Designing a nanobody against a LuxR-related regulator

The surface this nanobody covers is mostly helical, with nonpolar side chains lying among arginines and a polar edge. It belongs to a LuxR C-terminal-related transcriptional regulator from Cohnella ginsengisoli, and the sequence may be just one domain. All structures and binding outcomes here are predictions, not measurements.

Target: MPSEPLTPREREVARRLVMGETNAQIGASLYMSEAAVKKHVNAMLSKYGLRNRTQLAARLLEKGAERLGH

Starting nanobody: QVQLVESGGGLVQAGDSLRLACAASGITVRIDMMGWFRQAPGKEREYIARIDGSDGRAYYADSVKGRYTISRDNAKNTAYLQMNSLKPEDTANYYCAALVTSDTSPSFVPSLYWGQGTQVTVSS

The two are predicted to dock like this:
Amino acid sequence: MPSEPLTPREREVARRLVMGETNAQIGASLYMSEAAVKKHVNAMLSKYGLRNRTQLAARLLEKGAERLGH
Amino acid sequence: QVQLVESGGGLVQAGDSLRLACAASGITVRIDMMGWFRQAPGKEREYIARIDGSDGRAYYADSVKGRYTISRDNAKNTAYLQMNSLKPEDTANYYCAALVTSDTSPSFVPSLYWGQGTQVTVSS
């Protein structure tokens, strides 16, 4: 659990981050600069107590587990 | 449990078109996003297109922009990838992915599901 709930904006960023999008791709999708995306990613890292986006992606998917469709 | 089944792959000639479909079943909640990835032999998987469920906005990788169009039928939980002006370098296994999010404050739990892939082979 993060130290605070993710904001709606952070959740939109997180959805795209776990799909594997770069900050530039996320920014294009959400009509925000790459720097603004990075700010949201850093806020999420702080809320989860994590150090980088690879750790963030892994933590976000920990309970949902990547799955093959069948 | 969510299952994704891709279809529409095959062998075609350069310049041809193909339309891929990805049908999702086992869904009790809305799919947030559906996307397409591809992987050629010996290469890393490439993210090529995505469509958002909320506003239908599409994103394309530069390698396919202008040639591929993604669309979605939310009533059928199906995404489509229209591939035009195919080139031999488009040869790959094409994988569908679906993102489902359980979003109950304070919880945010995304789940990413993958299909088994459909082969597209473009001969010159």
């Amino acid at each position: 659990m993060p130290s605070e709930p993710l904001t709606p904006r952070e959740r939109e960023v997180a959805r795209r981050l776990v799909m594997g999008e770069t900050n530039a791709q996320i920014g294009a999708s959400l009509y925000m600069s790459e720097a603004a995306v990075k700010k949201h990613v850093n806020a999420m890292l702080s809320k989860y107590g994590l150090r980088n986006r690879t750790q963030l992606a892994a933590r976000l998917l920990e309970k949902g587990a990547e799955r093959l469709g069948h | 449990q969510v299952q994704l089944v891709e279809s529409g792959g095959g062998l075609v000639q350069a310049g041809d078109s193909l339309r891929l479909a990805c049908a999702a079943s086992g869904i009790t909640v809305r799919i947030d996003m559906m996307g397409w990835f591809r992987q050629a032999p010996g290469k890393e998987r490439e993210y090529i297109a995505r469509i958002d469920g909320s506003d239908g906005r599409a994103y394309y990788a530069d390698s396919v922009k202008g040639r591929y169009t993604i669309s979605r039928d939310n009533a059928k939980n199906t995404a489509y990838l229209q591939m035009n002006s195919l080139k031999p370098e488009d040869t790959a296994n094409y994988y569908c992915a679906a993102l489902v999010t359980s979003d109950t404050s304070p919880s945010f739990v995304p789940s990413l599901y993958w299909g088994q892939g459909t082969q597209v082979t473009v001969s010159s």

Numbering runs sequentially along each chain, not by an antibody scheme. At the start, the binder's CDR3 loop lays Leu99, Phe108 and Pro110 on the nonpolar patch, while its Asp32, Asp52 and Asp103 pair with target arginines. Each round alters the working design, the best so far, and is compared with it.

Round 1 makes Arg50→Gln and Ser107→Asn, and predicted binding drops sharply. In CDR2, Arg50 forms a salt bridge with target Glu21, hydrogen-bonds to Ser29 and rests on Met19, despite the like charge of nearby Arg16. Ser107, in CDR3, only grazes target Arg11. The variant cannot be placed reliably. Losing the salt bridge is the likelier cause, since glutamine is shorter and neutral. Neither substitution is kept.

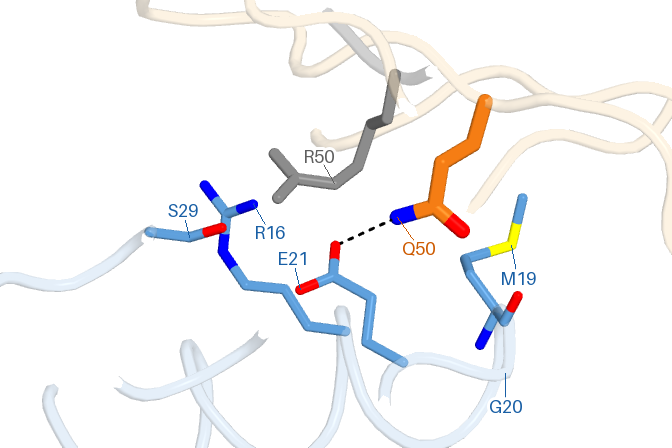
Arg50→Gln near target Arg16, Met19, Glu21 and Ser29, with the old side chain gray, the new one orange and target residues blue. Throughout, dashed lines are the polar contacts of just the one model drawn; some don't hold up in repeat predictions, and the text doesn't count them.

In round 2, the CDR3 pair Ser102→Phe and Pro110→Leu is worth a look, because it greatly improves predicted binding. Pro110 touches target Val18, Leu60 and Leu61. Leu110 gives up Leu61, adds Ala14 and Arg15, and forms backbone hydrogen bonds with Leu60 and Glu62. Leucine offers longer nonpolar reach and the backbone NH that proline lacks. Position 102 has no stable contact before or after, so Leu110 probably matters more, though it is not tested alone. Both enter the working design.

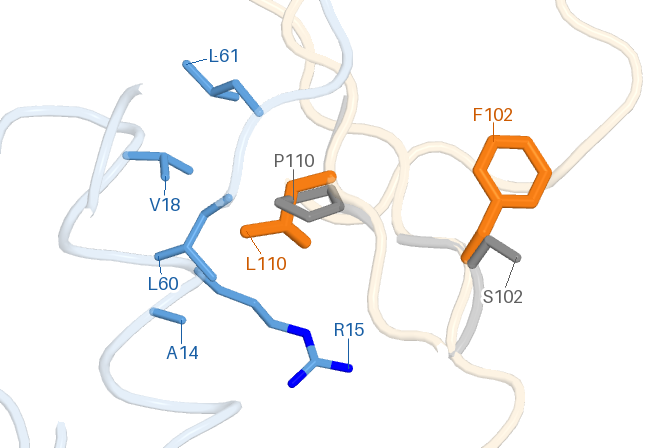
Pro110→Leu and Ser102→Phe, with target Ala14, Arg15, Val18, Leu60 and Leu61.

Round 3 checks Phe108→Asp and Leu110→Arg in silico, and they look like a major downgrade. The Phe108 ring lies against target Leu6, Ala14, Leu60 and the stems of Arg11 and Arg15, with binder Leu110 alongside. No dependable pose emerges for the variant. Burying charges on this patch probably costs more than aspartate could recover from the arginines. The pair is dropped.

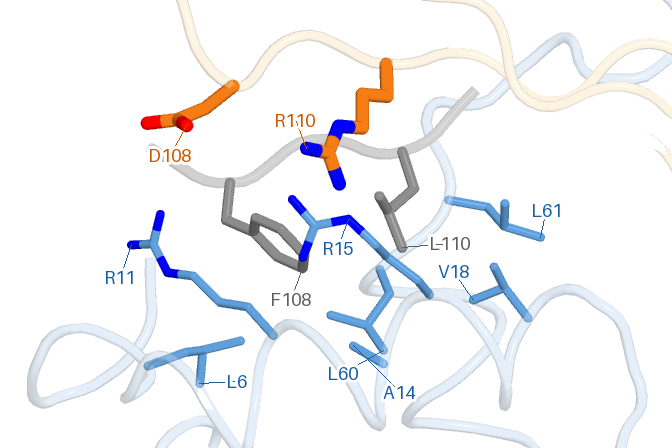
Phe108→Asp and Leu110→Arg laid onto the earlier pose, with target Leu6, Arg11, Ala14, Arg15, Val18, Leu60 and Leu61.

Round 4 sets Thr101→Val and Val109→Ile, both in CDR3, against the working design, and they roughly match it in predicted binding. Val101 packs against target Arg15, which threonine only brushes. However, Ile109 loses valine's contact with Glu62, and binder Phe108 slips off Arg15. The small gains and losses may cancel, and the working design stands.

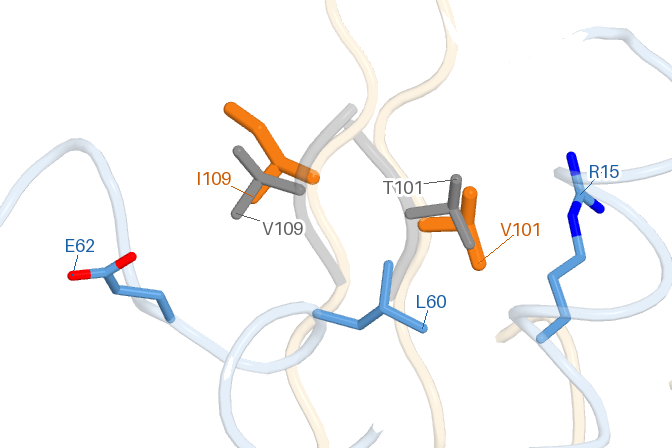
Thr101→Val and Val109→Ile, with target Arg15, Leu60 and Glu62.

The round 5 variant, Leu99→Glu with Tyr113→Ile, probably binds far less strongly. Leu99 sits against target Arg15, Val18 and Met19, whereas Tyr113, at the other end of CDR3, hardly reaches Ala65. The variant has no trustworthy placement. Glutamate is the main suspect, because it brings a charge up to two nonpolar side chains. Both substitutions are discarded.

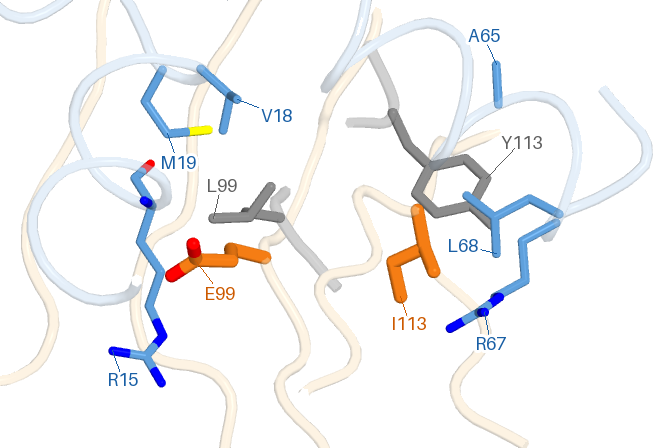
Leu99→Glu and Tyr113→Ile, with target Arg15, Val18, Met19, Ala65, Arg67 and Leu68.

A note on round 6, Phe108→Gln and Leu110→Tyr: predicted binding falls steeply. The original pair covers the patch around target Ala14 and Val18, and again the replacements yield no reliable complex. Both are neutral, so unwanted charge cannot be the whole story at these positions. Glutamine may be too polar, or tyrosine too bulky. The working design is unchanged.

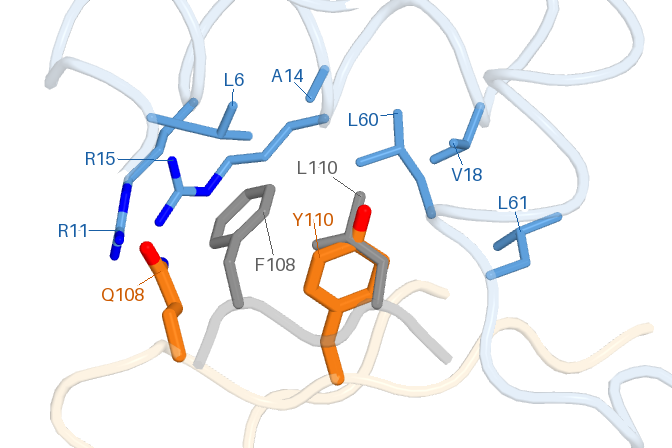
Phe108→Gln and Leu110→Tyr laid onto the earlier pose, with target Leu6, Arg11, Ala14, Arg15, Val18, Leu60 and Leu61.

Round 7, with Arg30→Glu in CDR1 and Pro106→Arg in CDR3, deserves a look because it improves predicted binding. Pro106 only skims target Arg11, and Arg30 and both new residues make no lasting contact. The pose shifts: binder Thr104 gains a backbone hydrogen bond to Arg11, while Asp103 loses its salt bridge to Arg15 and Arg50 leaves Met19. Removing proline may let the loop resettle, but the contacts do not explain the gain. Both substitutions are carried forward.

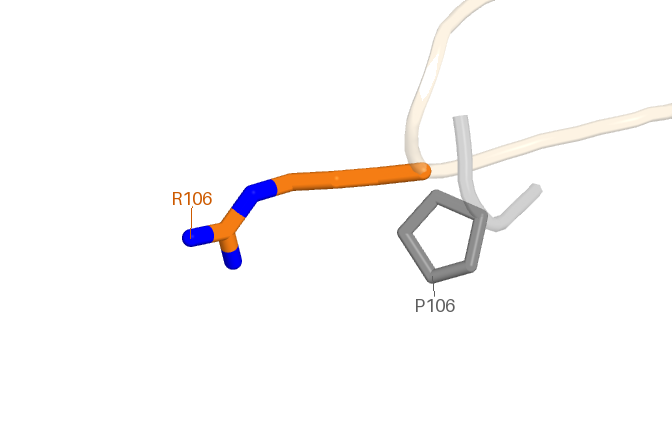
Pro106→Arg, with the old binder laid onto the new pose and no target residue close enough to draw.

Checked in silico, round 8's Val29→Tyr, Gly53→Trp and Ser111→Ala look like an upgrade. None of the old residues holds a steady contact. Now Tyr29 reaches from CDR1 to target Leu68, and Ala111 in CDR3 settles against Gly64, where a small methyl group can approach closely. Binder Val2 and Thr28 also engage target His70, while Trp53 in CDR2 finds no regular partner. A wider hold on the target's C-terminal end plausibly helps, and all three are kept.

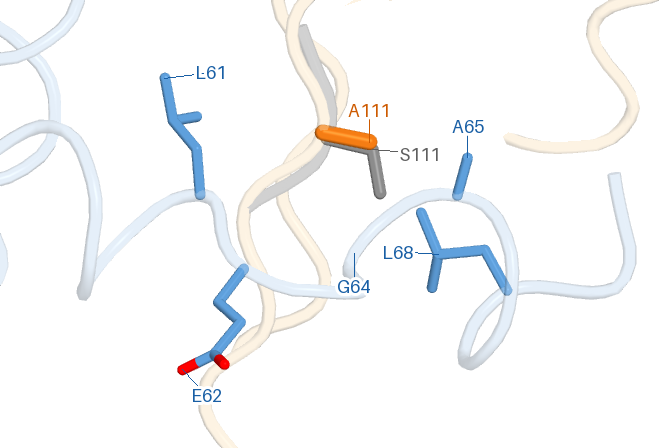
Ser111→Ala, with target Leu61, Glu62, Gly64, Ala65 and Leu68.

Round 9 brings Asp32→Ala, Tyr59→Arg and Ser107→Glu, which together underperform the working design in predicted binding. Ala32, in CDR1, cannot keep aspartate's salt bridge to target Arg15. In CDR2, Arg59 retains tyrosine's packing on Ser29 and adds hydrogen bonds to it and the Ala28 backbone. Glu107 pairs with target Arg67, but binder Val2 and Thr28 release His70. The new polar contacts apparently fail to repay the losses, and the set is dropped.

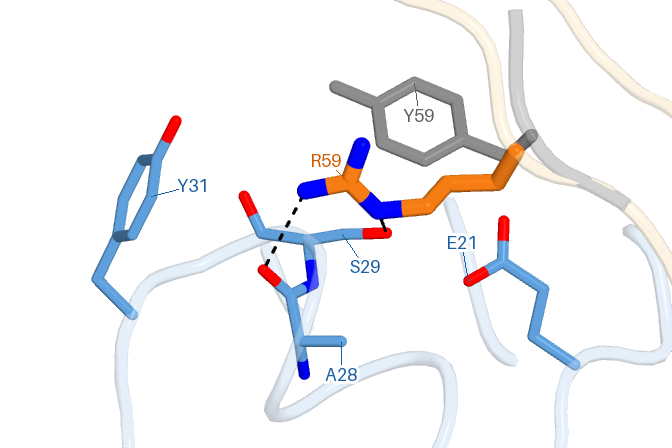
Tyr59→Arg, with target Glu21, Ala28, Ser29 and Tyr31.

The round 10 variant, Gly35→Leu with Leu112→Val, probably binds much less strongly. Leu35, in CDR1, presses on target Met19, which glycine scarcely touches. Val112, in CDR3, keeps leucine's contact with Leu61 and also meets Met19, while the Val2 and Thr28 contacts with His70 disappear. Extra nonpolar contact need not mean a better fit: a leucine where there was no side chain may crowd the interface. Neither is retained.

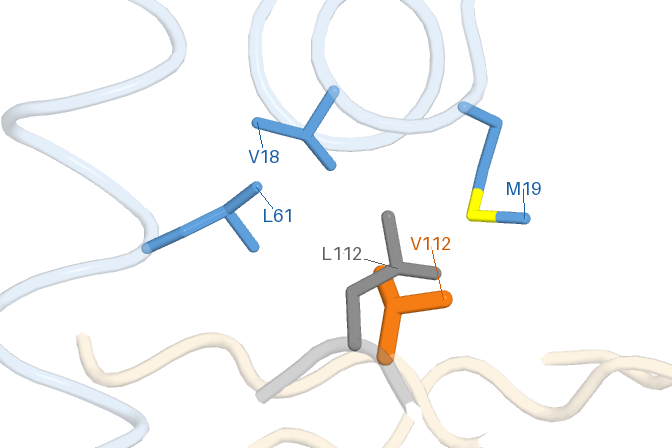
Leu112→Val, with target Val18, Met19 and Leu61.

A note on round 11, Tyr29→Ile and Asp32→Thr: predicted binding goes down. Isoleucine does not reach target Leu68 as the ring does, and neutral threonine forfeits the salt bridge to Arg15. Binder Tyr113 picks up Leu68, but Val2 and Thr28 leave His70. Both variants lacking Asp32 have fared worse, which suggests its charge is useful, although neither isolates it. The working design stays.

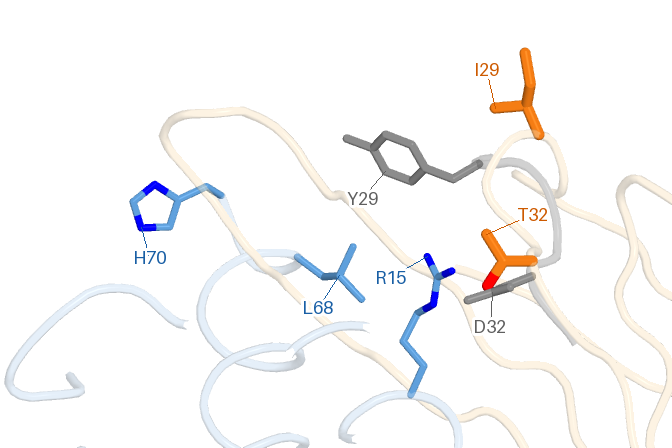
Tyr29→Ile and Asp32→Thr, with target Arg15, Leu68 and His70.

Round 12's Val109→Ile and Leu112→Pro merit a look, because they severely impair predicted binding. Ile109 touches target Gly64, Arg67 and Leu68, just as valine now does, and Pro112 still meets Leu61. Elsewhere, binder Val100 loses Leu68 and Met33 loses Arg16. Since Ile109 is tolerated in round 4, albeit in an earlier pose, proline's constraint on the CDR3 backbone is the likelier problem. The pair is set aside.

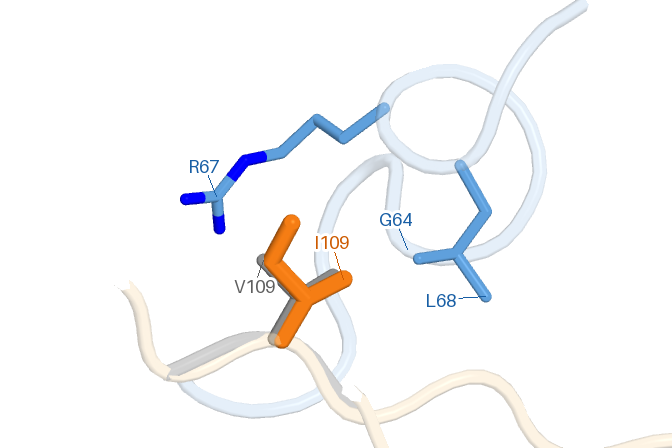
Val109→Ile, with target Gly64, Arg67 and Leu68.

Round 13 tests Leu99→Ile and Ala111→Asp in silico, and they look like a large downgrade. Ile99 keeps target Val18 and Met19 but loses Arg15. Asp111 trades the close fit on Gly64 for a salt bridge with Arg67, and binder Val2 and Thr28 lose His70. Isoleucine's earlier branch point, or a charge where a methyl group fitted, could each disturb the packing. Both are rejected.

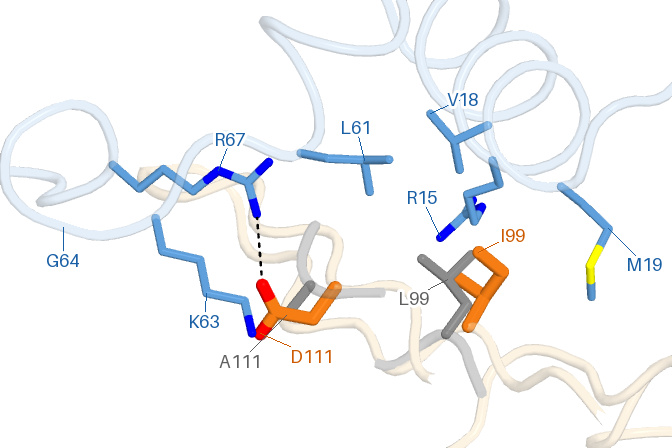
Leu99→Ile and Ala111→Asp, with target Arg15, Val18, Met19, Leu61, Gly64 and Arg67.

In round 14, Tyr29→Val with Leu99→Ile falls far short of the working design in predicted binding. Val29 misses target Leu68, and Ile99 holds only Met19 of leucine's three partners. The pose moves, and Val2 and Thr28 again come off His70. Both Ile99 variants lose packing on Arg15, hinting that leucine's shape matters as well as its hydrophobicity, though the lost ring may contribute here. Neither substitution is kept.

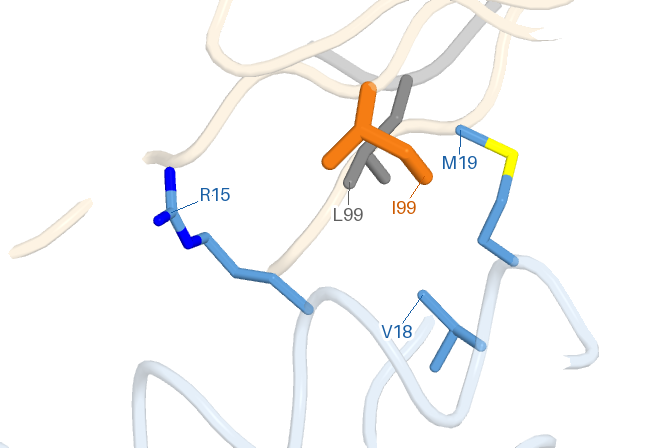
Leu99→Ile, with target Arg15, Val18 and Met19.

The round 15 variant, Tyr29→Phe with Phe102→Tyr, probably binds about as strongly. In the working design both rings now lie against target Leu68, and both replacements do the same. Only a hydroxyl is removed or added, so the rings themselves appear to supply the contact. With no clear gain, the working design remains.

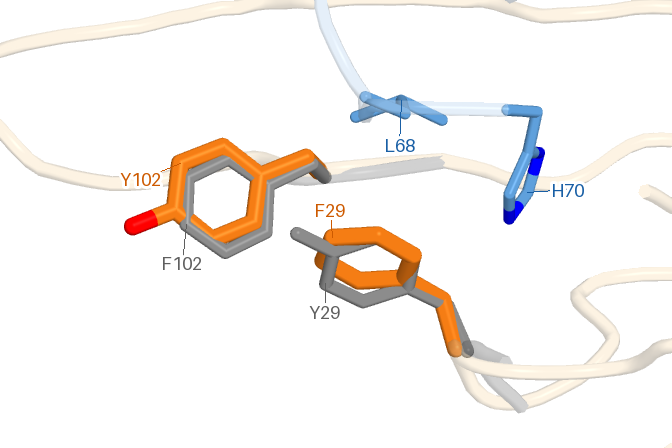
Tyr29→Phe and Phe102→Tyr, with target Leu68 and His70.

A note on round 16, Leu112→Arg and Tyr113→Ile: predicted binding stays about level. Arg112 keeps target Leu61, adds Met19 and hydrogen-bonds to the Val18 backbone, its long stem apparently standing in for leucine. Ile113 exchanges tyrosine's contacts with Ala65 and His70 for Leu68. Val2 and Thr28 lose His70 too, so those contacts seem replaceable and may not explain earlier declines. The pair is not adopted.

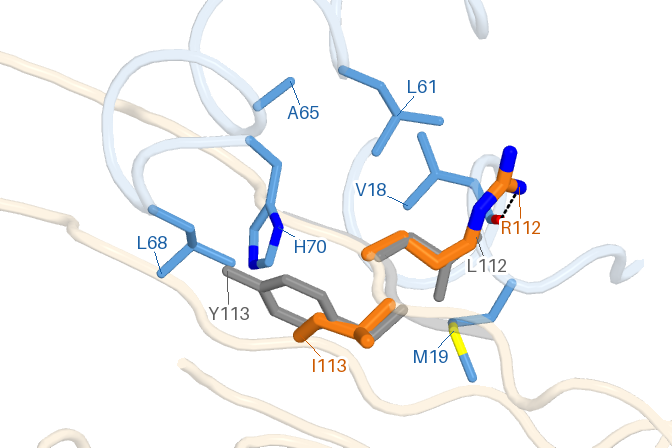
Leu112→Arg and Tyr113→Ile, with target Val18, Met19, Leu61, Ala65, Leu68 and His70.

The best design overall comes from round 8 and carries Val29→Tyr, Arg30→Glu, Gly53→Trp, Ser102→Phe, Pro106→Arg, Pro110→Leu and Ser111→Ala. It is predicted to bind far better than the start, with a confidently modelled interface.

Final nanobody: QVQLVESGGGLVQAGDSLRLACAASGITYEIDMMGWFRQAPGKEREYIARIDWSDGRAYYADSVKGRYTISRDNAKNTAYLQMNSLKPEDTANYYCAALVTFDTSRSFVLALYWGQGTQVTVSS

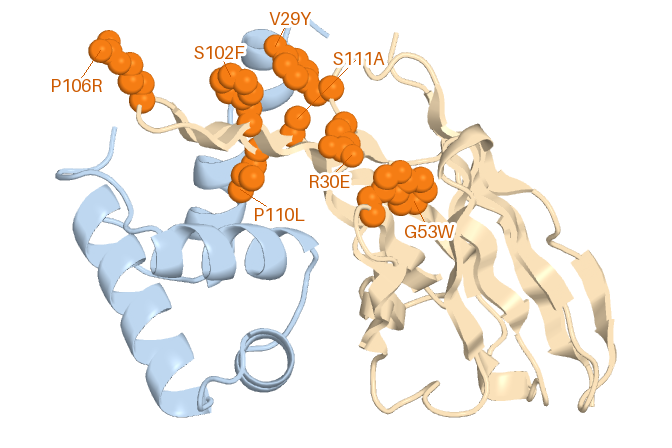
The whole final complex, with the target pale blue, the binder pale orange and side chains that differ from the start as orange spheres.

For this target, the predictions favor a well-fitted nonpolar CDR3, with binder Leu99, Phe108 and Leu110 covering target Leu6, Ala14, Val18, Met19 and the arginine stems. Toward the target's C-terminus, they favor a small alanine at binder 111 against Gly64, and aromatic rings at 29 and 102 against Leu68. Around this core they favor complementary charges: binder Arg50 with target Glu21, Asp32 with Arg15, and Asp103 with Arg11.

With the caution that every substitution was tried in company, the predictions argue against polar or charged residues at binder 99, 108 and 110, isoleucine at 99, aspartate at 111, bulk at 35 and proline at 112. Nor do they favor a new salt bridge or hydrogen bond that comes at the expense of the existing fit.